# Changes to a nanobody against a DUF5659 domain-containing protein

The target was a DUF5659 domain-containing protein from a spirochete endosymbiont of *Olavius algarvensis*.

Target sequence: MEPIQTDSIQEHSIRTSDFYEAAYYLSEGIPPEEITCRHLNKNIICDFYFDPRQIGSHQFNYHSSQAIVNLLAFRRSYAEVLTCANQAKREYRKGQKSASYGE

Starting nanobody, numbered sequentially along the chain: QVQLQESGGGLVQAGGSLRLSCAASGHTDGIDAMGWFRQAPGKEREFVGAIYPSFGYPSYADSVKDRFTISRDNAKNTVYLEMNNLKPEDTAVYYCAALERRKNSRRINDIQLYWGQGTQVTVSS

The predicted pose of the binder on its target:
Amino acid sequence: MEPIQTDSIQEHSIRTSDFYEAAYYLSEGIPPEEITCRHLNKNIICDFYFDPRQIGSHQFNYHSSQAIVNLLAFRRSYAEVLTCANQAKREYRKGQKSASYGE
Amino acid sequence: QVQLQESGGGLVQAGGSLRLSCAASGHTDGIDAMGWFRQAPGKEREFVGAIYPSFGYPSYADSVKDRFTISRDNAKNTVYLEMNNLKPEDTAVYYCAALERRKNSRRINDIQLYWGQGTQVTVSS
């Protein structure tokens, strides 16, 4: 029996690889639902997924230059986004090595 | 370039219904989100709701979520706002908005925002 595919959240969520956008949502109390990584040549790109029911106007605010944040709250959220992204990258690299050995 | 054209505004009695349309034209392949906003005289523009082409259900402001429905016709690049049980406080200019992710940008997250011209909705008591 094949493992159940879990990427249905990715198909039904707001996606961004912009860490500032992700940090904005987090600073407004909206945590990501999922973080995934993908390879682009030698670089690893992380995508953050958010529940559209929680987002409200924030996606439009961010992209219309109307996102207003408390500076220190945003700084903390951005640091957390970086931490989550780095952890996701480590898990992604670990999966690449495991797949290679398990041939 | 995306152009947005709203239609369907007008005068309606309280308790009535109205359907707004927003047709998108131009480079519509990259539209990530479409939404509705409204602005009453002397007030700031407020979010009404949004729909996302990639998934099945829209998002709504709390003040309208039991009365308004957003739907999309992908074949026509058109988003609809069905407004039911209208109240005088729903009187406003309603604007369509779109977020386009531009493909020929070197930036990973290059998003452009577009606005329609607005359509007046007036709800008489």
């Amino acid at each position: 029996m094949e493992p159940i595919q879990t990427d249905s959240i990715q198909e039904h969520s707001i996606r961004t690889s912009d860490f500032y956008e992700a940090a904005y949502y987090l600073s407004e109390g909206i945590p990501p639902e999922e973080i995934t990584c993908r390879h682009l040549n030698k670089n690893i790109i992380c995508d953050f997924y958010f529940d559209p029911r929680q987002i409200g106007s924030h996606q439009f605010n961010y992209h219309s230059s109307q996102a207003i944040v408390n500076l220190l709250a945003f700084r903390r959220s951005y640091a957390e986004v970086l931490t989550c992204a780095n952890q996701a990258k480590r898990e992604y690299r670990k999966g690449q090595k495991s797949a290679s050995y398990g041939e | 370039q995306v152009q947005l054209q709203e239609s369907g505004g007008g005068l309606v009695q309280a308790g009535g219904s109205l359907r707004l349309s927003c047709a998108a034209s131009g480079h519509t392949d990259g539209i990530d989100a479409m939404g509705w906003f409204r602005q009453a005289p002397g007030k700031e523009r407020e979010f009404v709701g949004a729909i996302y082409p990639s998934f099945g259900y829209p998002s709504y402001a709390d003040s309208v979520k039991d009365r308004f429905t957003i739907s999309r016709d992908n074949a026509k690049n058109t988003v609809y706002l069905e407004m039911n049980n209208l109240k005088p406080e729903d009187t406003a200019v309603y604007y369509c908005a779109a977020l386009e992710r531009r493909k020929n940008s070197r930036r990973i997250n290059d998003i452009q925002l577009y606005w329609g011209q607005g359509t007046q909705v007036t709800v008489s008591s």

All structures and outcomes here were predicted by computation, not measured.

## 1. Ser54Lys/Ala97Phe

In the starting binder, the first parent, CDR2 Ser54 grazed target Glu11, and CDR3 Ala97 lay against target Phe60. The binder bearing both changes was predicted to stick worse than the parent. Lys54 remained peripheral and Phe97 made no lasting contact, although binder Tyr52 gained a hydrogen bond to target Gln59. The ring may have been too large for alanine's place, but neither change was tested alone.

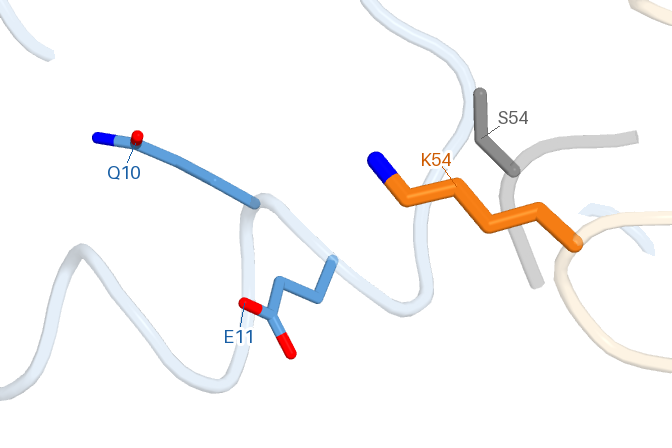
Ser54Lys near target Gln10 and Glu11, with the old side chain gray, the new one orange and target residues blue. These views use one predicted model apiece and draw its polar contacts as dashes; the text counts only contacts that most of the models share.

## 2. Tyr52Glu

CDR2 Tyr52 rested against target Ile14 and Pro52. Under Tyr52Glu, predicted affinity went down. The variant could not be placed reliably on the target, so its contacts were unknown. A charged carboxylate was probably a poor substitute for a ring beside these nonpolar residues.

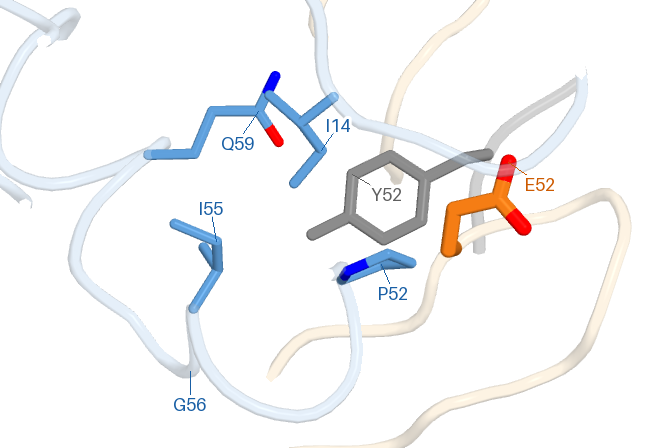
Tyr52Glu with target Ile14, Pro52, Ile55, Gly56 and Gln59.

## 3. Tyr57Asp

CDR2 Tyr57 leaned on target Arg53. Modelled engagement of the target by the Tyr57Asp variant persisted about unchanged, and the parent was kept. Asp57 retained the contact and formed a salt bridge with the arginine, which may have offset the loss of the ring.

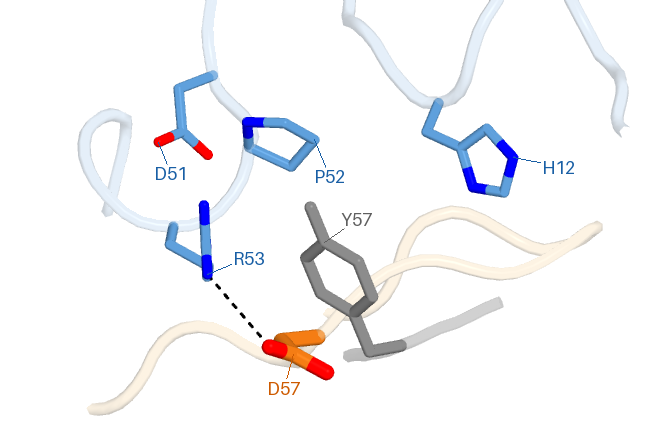
Tyr57Asp with target His12, Asp51, Pro52 and Arg53.

## 4. Ser54His

Binder Ser54 only brushed target Glu11. The computed effect of Ser54His was neutral for binding, and the change was dropped. His54 reached target His12 and binder Ala50 met target Phe60, but these contacts apparently added little.

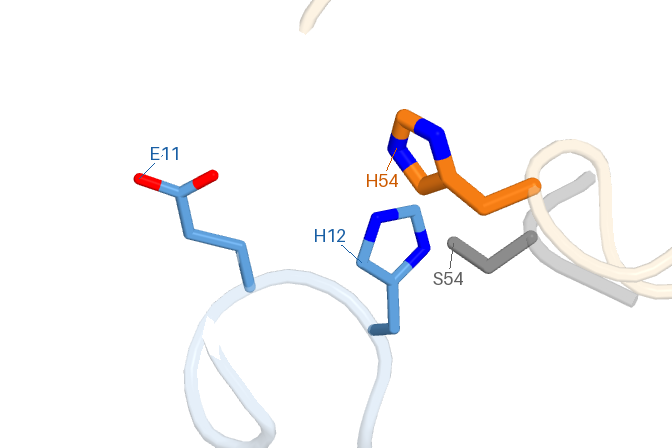
Ser54His near target Glu11 and His12, with the old binder laid onto the new pose.

## 5. Phe55Asn/Asn109Lys

CDR2 Phe55 touched target His12 and Pro52, while CDR3 Asn109 hydrogen-bonded to target Thr16 and Asp18. The binder bearing this pair was predicted to stick about as well as the parent, which stayed. Asn55 hydrogen-bonded to the backbone of target His12, and Lys109 found no stable partner. Either gain and loss balanced, or neither site mattered much.

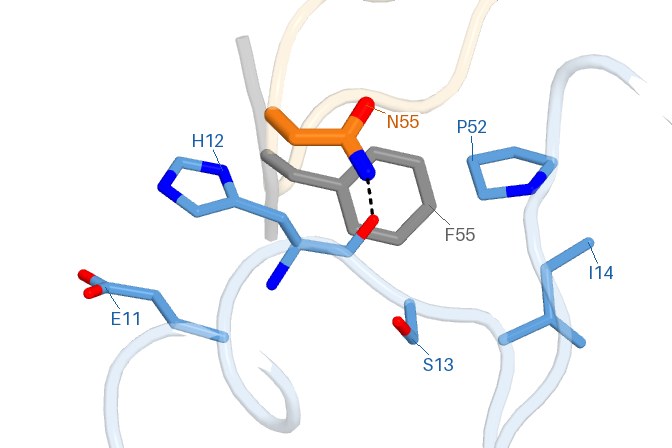
Phe55Asn with target Glu11, His12, Ser13, Ile14 and Pro52.

## 6. Ser59Asn/Leu113Val

CDR2 Ser59 skimmed target Pro52, Arg53 and Gly56, and CDR3 Leu113 sat against target Phe60 and Ser64. Under these changes, predicted affinity went up, and the variant became the parent.

Asn59 hydrogen-bonded to the backbone of target Pro52, and Val113 met target His63 and Ser64. Binder Tyr52 gained contact with target Ile55 and a hydrogen bond to target Gln59, while binder Leu99 lost target His63. Asparagine plausibly reached backbone that serine could not, though the two changes were not separated.

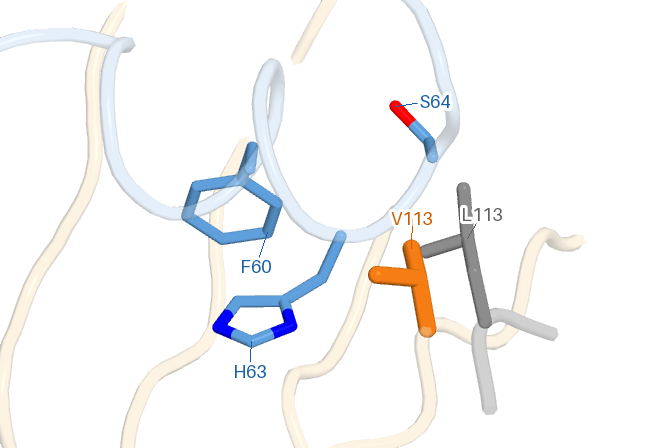
Leu113Val with target Phe60, His63 and Ser64.

## 7. Ile111Tyr

CDR3 Ile111 touched His63 on a target helix. Predicted engagement by the Ile111Tyr variant intensified, and the change was carried forward. Tyr111 kept that contact, and binder Leu99 regained its own with the same histidine. A flat ring probably suited the imidazole better than a branched aliphatic chain.

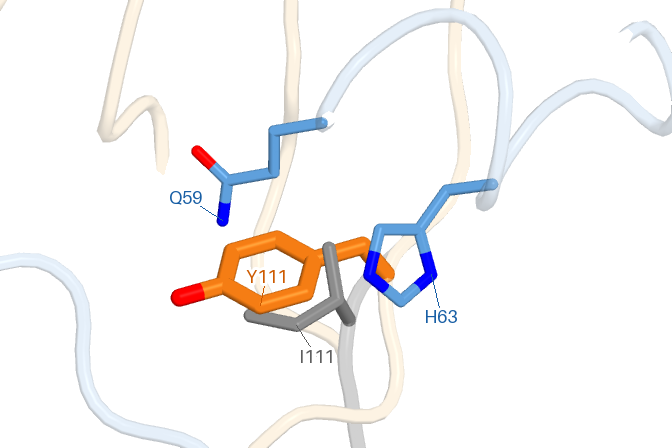
Ile111Tyr with target Gln59 and His63.

## 8. Tyr52Phe

Binder Tyr52 now nestled against target Ile14, Pro52 and Ile55 and hydrogen-bonded to target Gln59. The computed effect of Tyr52Phe was strongly unfavorable for binding, so tyrosine stayed. Phe52 preserved the nonpolar contacts but lacked the hydrogen bond. Since only the hydroxyl was removed, that bond was the likely source of the difference.

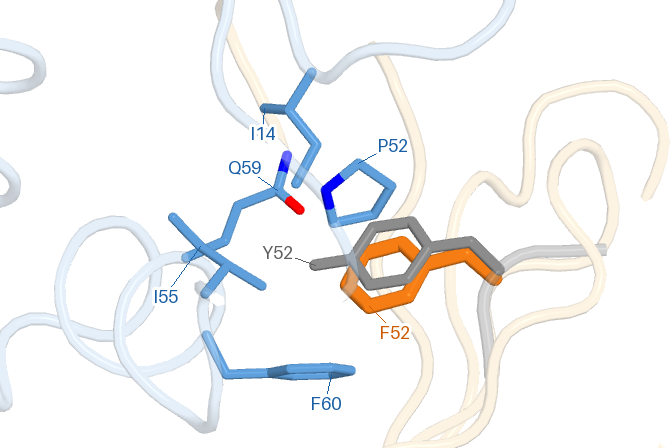
Tyr52Phe with target Ile14, Pro52, Ile55, Gln59 and Phe60.

## 9. Pro58Thr

CDR2 Pro58 had no persistent contact with the target. The binder bearing Pro58Thr was predicted to stick better than the parent and replaced it.

Thr58 merely grazed target Arg53. However, binder Tyr57 gained target His12 and Pro52, and binder Asn59 added a hydrogen bond to the backbone of target Gly56, while binder Phe55 left target Pro52. Removing proline's backbone constraint may have let the neighbors settle better.

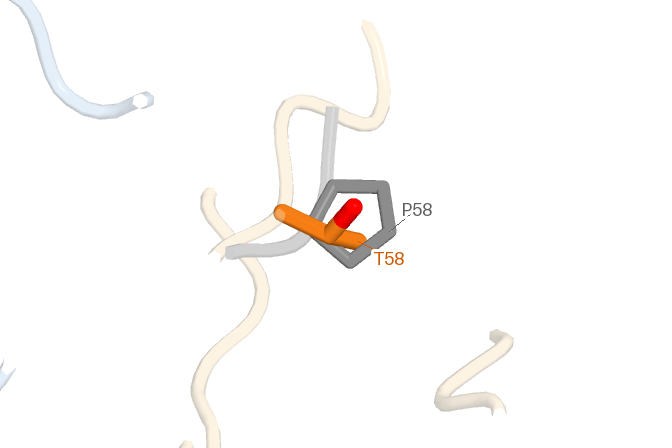
Pro58Thr, with no target residue close enough to be drawn.

## 10. Tyr57Phe/Tyr111Ile

Binder Tyr57 contacted target His12, Pro52 and Arg53, and binder Tyr111 lay against target His63. Under this pair, modelled affinity went down, and both tyrosines were retained.

Phe57 lost target His12. Ile111 still touched target His63, but binder Leu99 no longer did, and binder Asn59 lost its bond to target Gly56. Reversing round 7 probably contributed, leaving the cost of Tyr57Phe unclear.

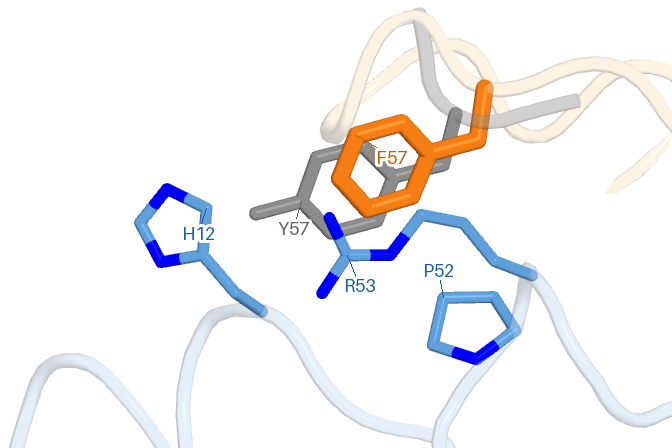
Tyr57Phe with target His12, Pro52 and Arg53.

## 11. Ile108Thr/Tyr111Phe

In CDR3, Ile108 rested on target Arg15 and Tyr111 on target His63. Predicted engagement by the variant remained much the same, and the parent stood. Both new residues kept those contacts, suggesting that the ring at binder position 111 mattered more than its hydroxyl.

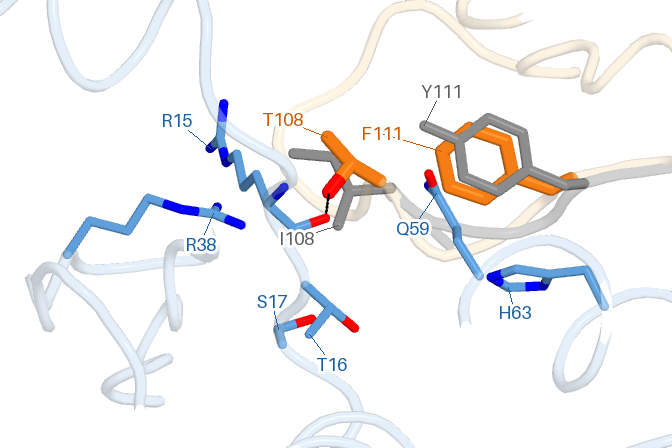
Ile108Thr/Tyr111Phe with target Arg15, Thr16, Ser17, Arg38, Gln59 and His63.

## 12. Ala50Val/Leu99Gln

CDR2 Ala50 scarcely reached target Phe60, while CDR3 Leu99 lay across target Gln59, Phe60 and His63. The computed effect was highly unfavorable for binding, and the pair was discarded.

Val50 pressed against target Phe60 and Gln99 kept leucine's partners, but binder Tyr52 lost target Ile55, and binder Asn59 switched its backbone bond from target Pro52 to Arg53. Crowding by valine, a polar amide on a hydrophobic patch, or both could have been responsible.

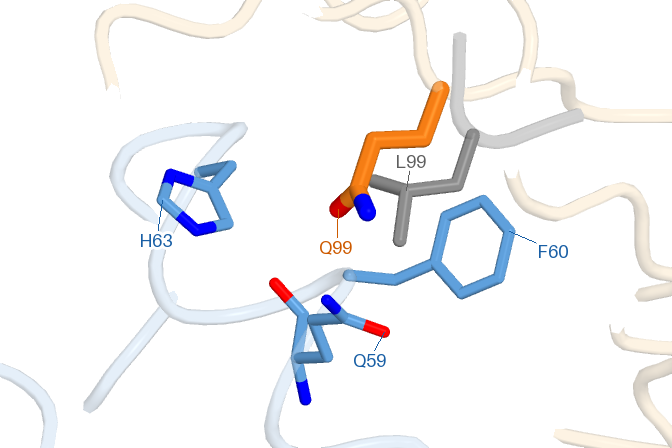
Leu99Gln with target Gln59, Phe60 and His63.

## 13. Ala33Val/Arg107Asn

CDR1 Ala33 sat against target Phe60, and CDR3 Arg107 brushed target Asp18. The binder bearing these changes was expected to stick worse than the parent and was set aside. Val33 still met target Phe60, and Asn107 lightly touched target Ser17 and Asp18. The contacts did not explain the decline, though extra bulk beside the phenylalanine was again a possibility.

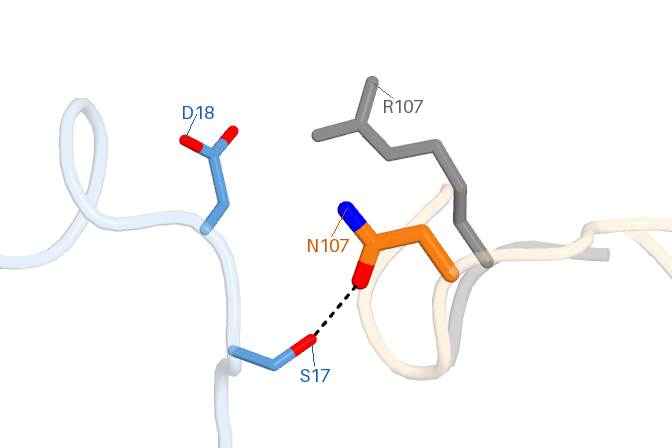
Arg107Asn with target Ser17 and Asp18.

## 14. Pro53Leu/Tyr57Asp

In CDR2, Pro53 made no lasting target contact, while Tyr57 touched target His12, Pro52 and Arg53. Under this pair, predicted affinity rose, giving a new parent.

Leu53 stayed off the target, Asp57 kept target Pro52 and Arg53, and binder Phe55 gained target Glu11. Tyr57Asp alone had been neutral in round 3, so replacing proline may have helped the loop adjust. The parent had changed since then, however, so neither change could take sole credit.

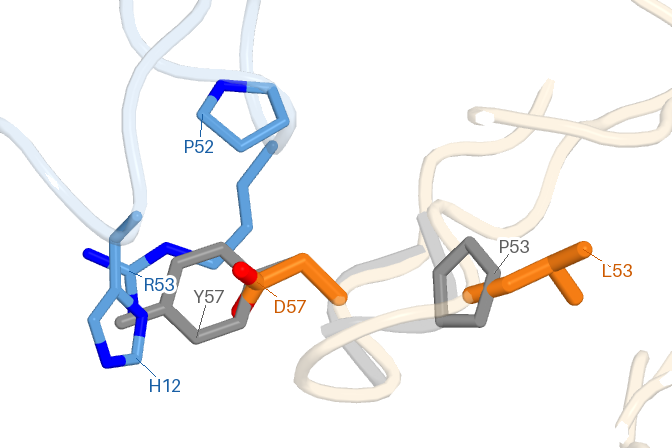
Pro53Leu/Tyr57Asp with target His12, Pro52 and Arg53.

## 15. Asn59Trp

Binder Asn59 hydrogen-bonded to the backbone of target Pro52 and Gly56. Modelled engagement by the Asn59Trp variant waned sharply, and asparagine was kept. Trp59 lay against target Pro52 and Arg53 without those bonds, binder Asp57 lost its contacts, and binder Tyr52 lost target Ile55. The bulky indole probably displaced its neighbors as well as removing a polar anchor.

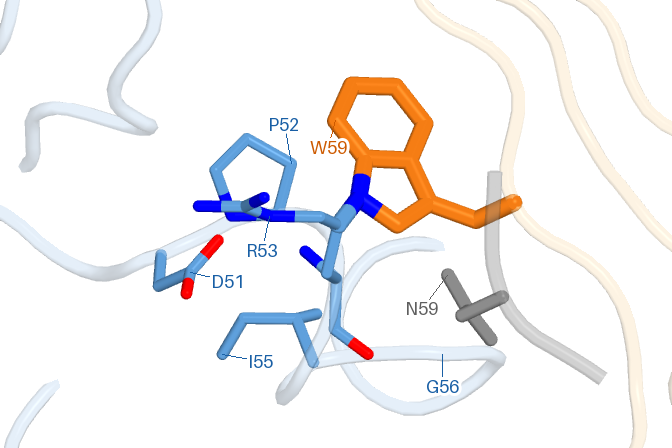
Asn59Trp with target Asp51, Pro52, Arg53, Ile55 and Gly56.

## 16. Ile108Gly

Binder Ile108 leaned on target Arg15. The predicted effect of Ile108Gly was neutral for binding, and the parent remained. Gly108 only skimmed target Ser17, binder Asn109 lost its hydrogen bond to target Thr16, and binder Ala50 met target Phe60. This stretch of CDR3 seemed to contribute little.

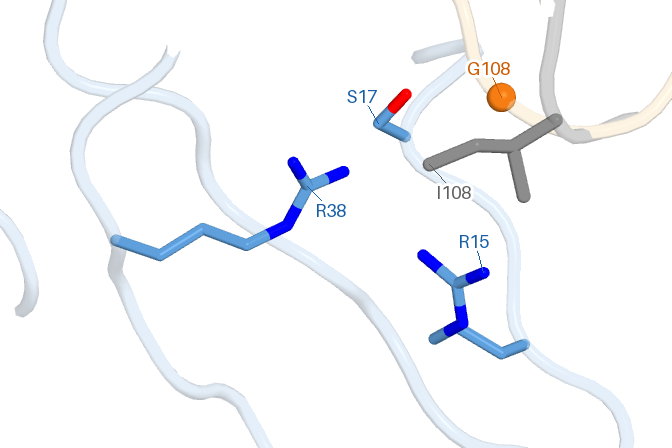
Ile108Gly with target Arg15, Ser17 and Arg38.

## 17. Ser54Glu/Ile108Gly

Binder Ser54 had no stable target partner, and binder Ile108 touched target Arg15. The binder bearing both changes was predicted to stick about as well as the parent, which was retained. Glu54 found no partner either, and Gly108 just brushed target Arg15, consistent with both positions being peripheral.

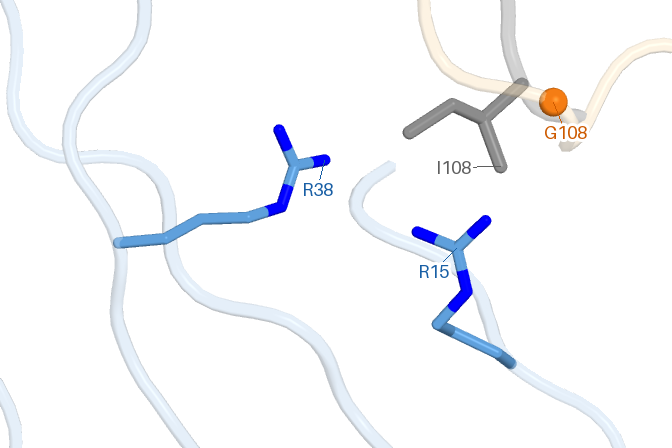
Ile108Gly with target Arg15 and Arg38.

## The final design and what the predictions favored

The best design came from round 14 and carried Pro53Leu/Tyr57Asp/Pro58Thr/Ser59Asn/Ile111Tyr/Leu113Val. It was predicted to bind far better than the start, with a confidently modelled interface.

Final sequence: QVQLQESGGGLVQAGGSLRLSCAASGHTDGIDAMGWFRQAPGKEREFVGAIYLSFGDTNYADSVKDRFTISRDNAKNTVYLEMNNLKPEDTAVYYCAALERRKNSRRINDYQVYWGQGTQVTVSS

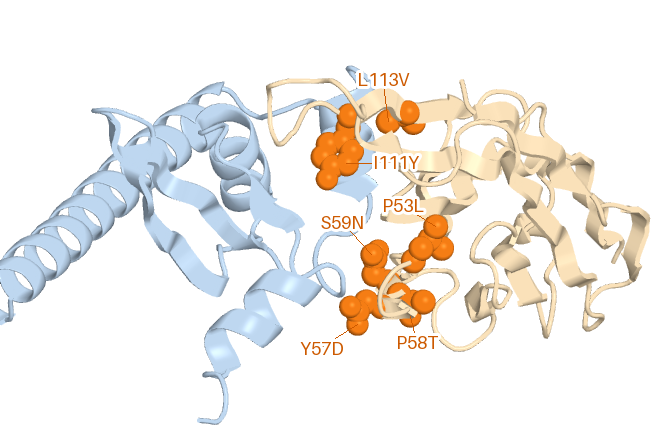
The final complex, with the target pale blue, the binder pale orange and side chains that differ from the start as orange spheres.

The predictions favored a close hydrophobic fit around target Phe60 and His63, supplied by binder Ala33, Phe37, Ala97, Leu99 and Val113, with an aromatic ring at 111. In CDR2 they favored two polar anchors: Tyr52, with its hydroxyl bonded to target Gln59, and a compact Asn59, bonded to the target backbone. Designs that replaced the prolines at binder positions 58 and 53 also fared better, the latter only tested in a pair. Binder positions 54 and 108 tolerated varied side chains, and 57 accepted tyrosine or aspartate.

The clearest things to avoid were replacing binder Tyr52 and putting a bulky ring at binder position 59. Larger residues at binder positions 33, 50 and 97 and a polar one at 99 also appeared in designs with weaker predicted binding, though only within paired changes.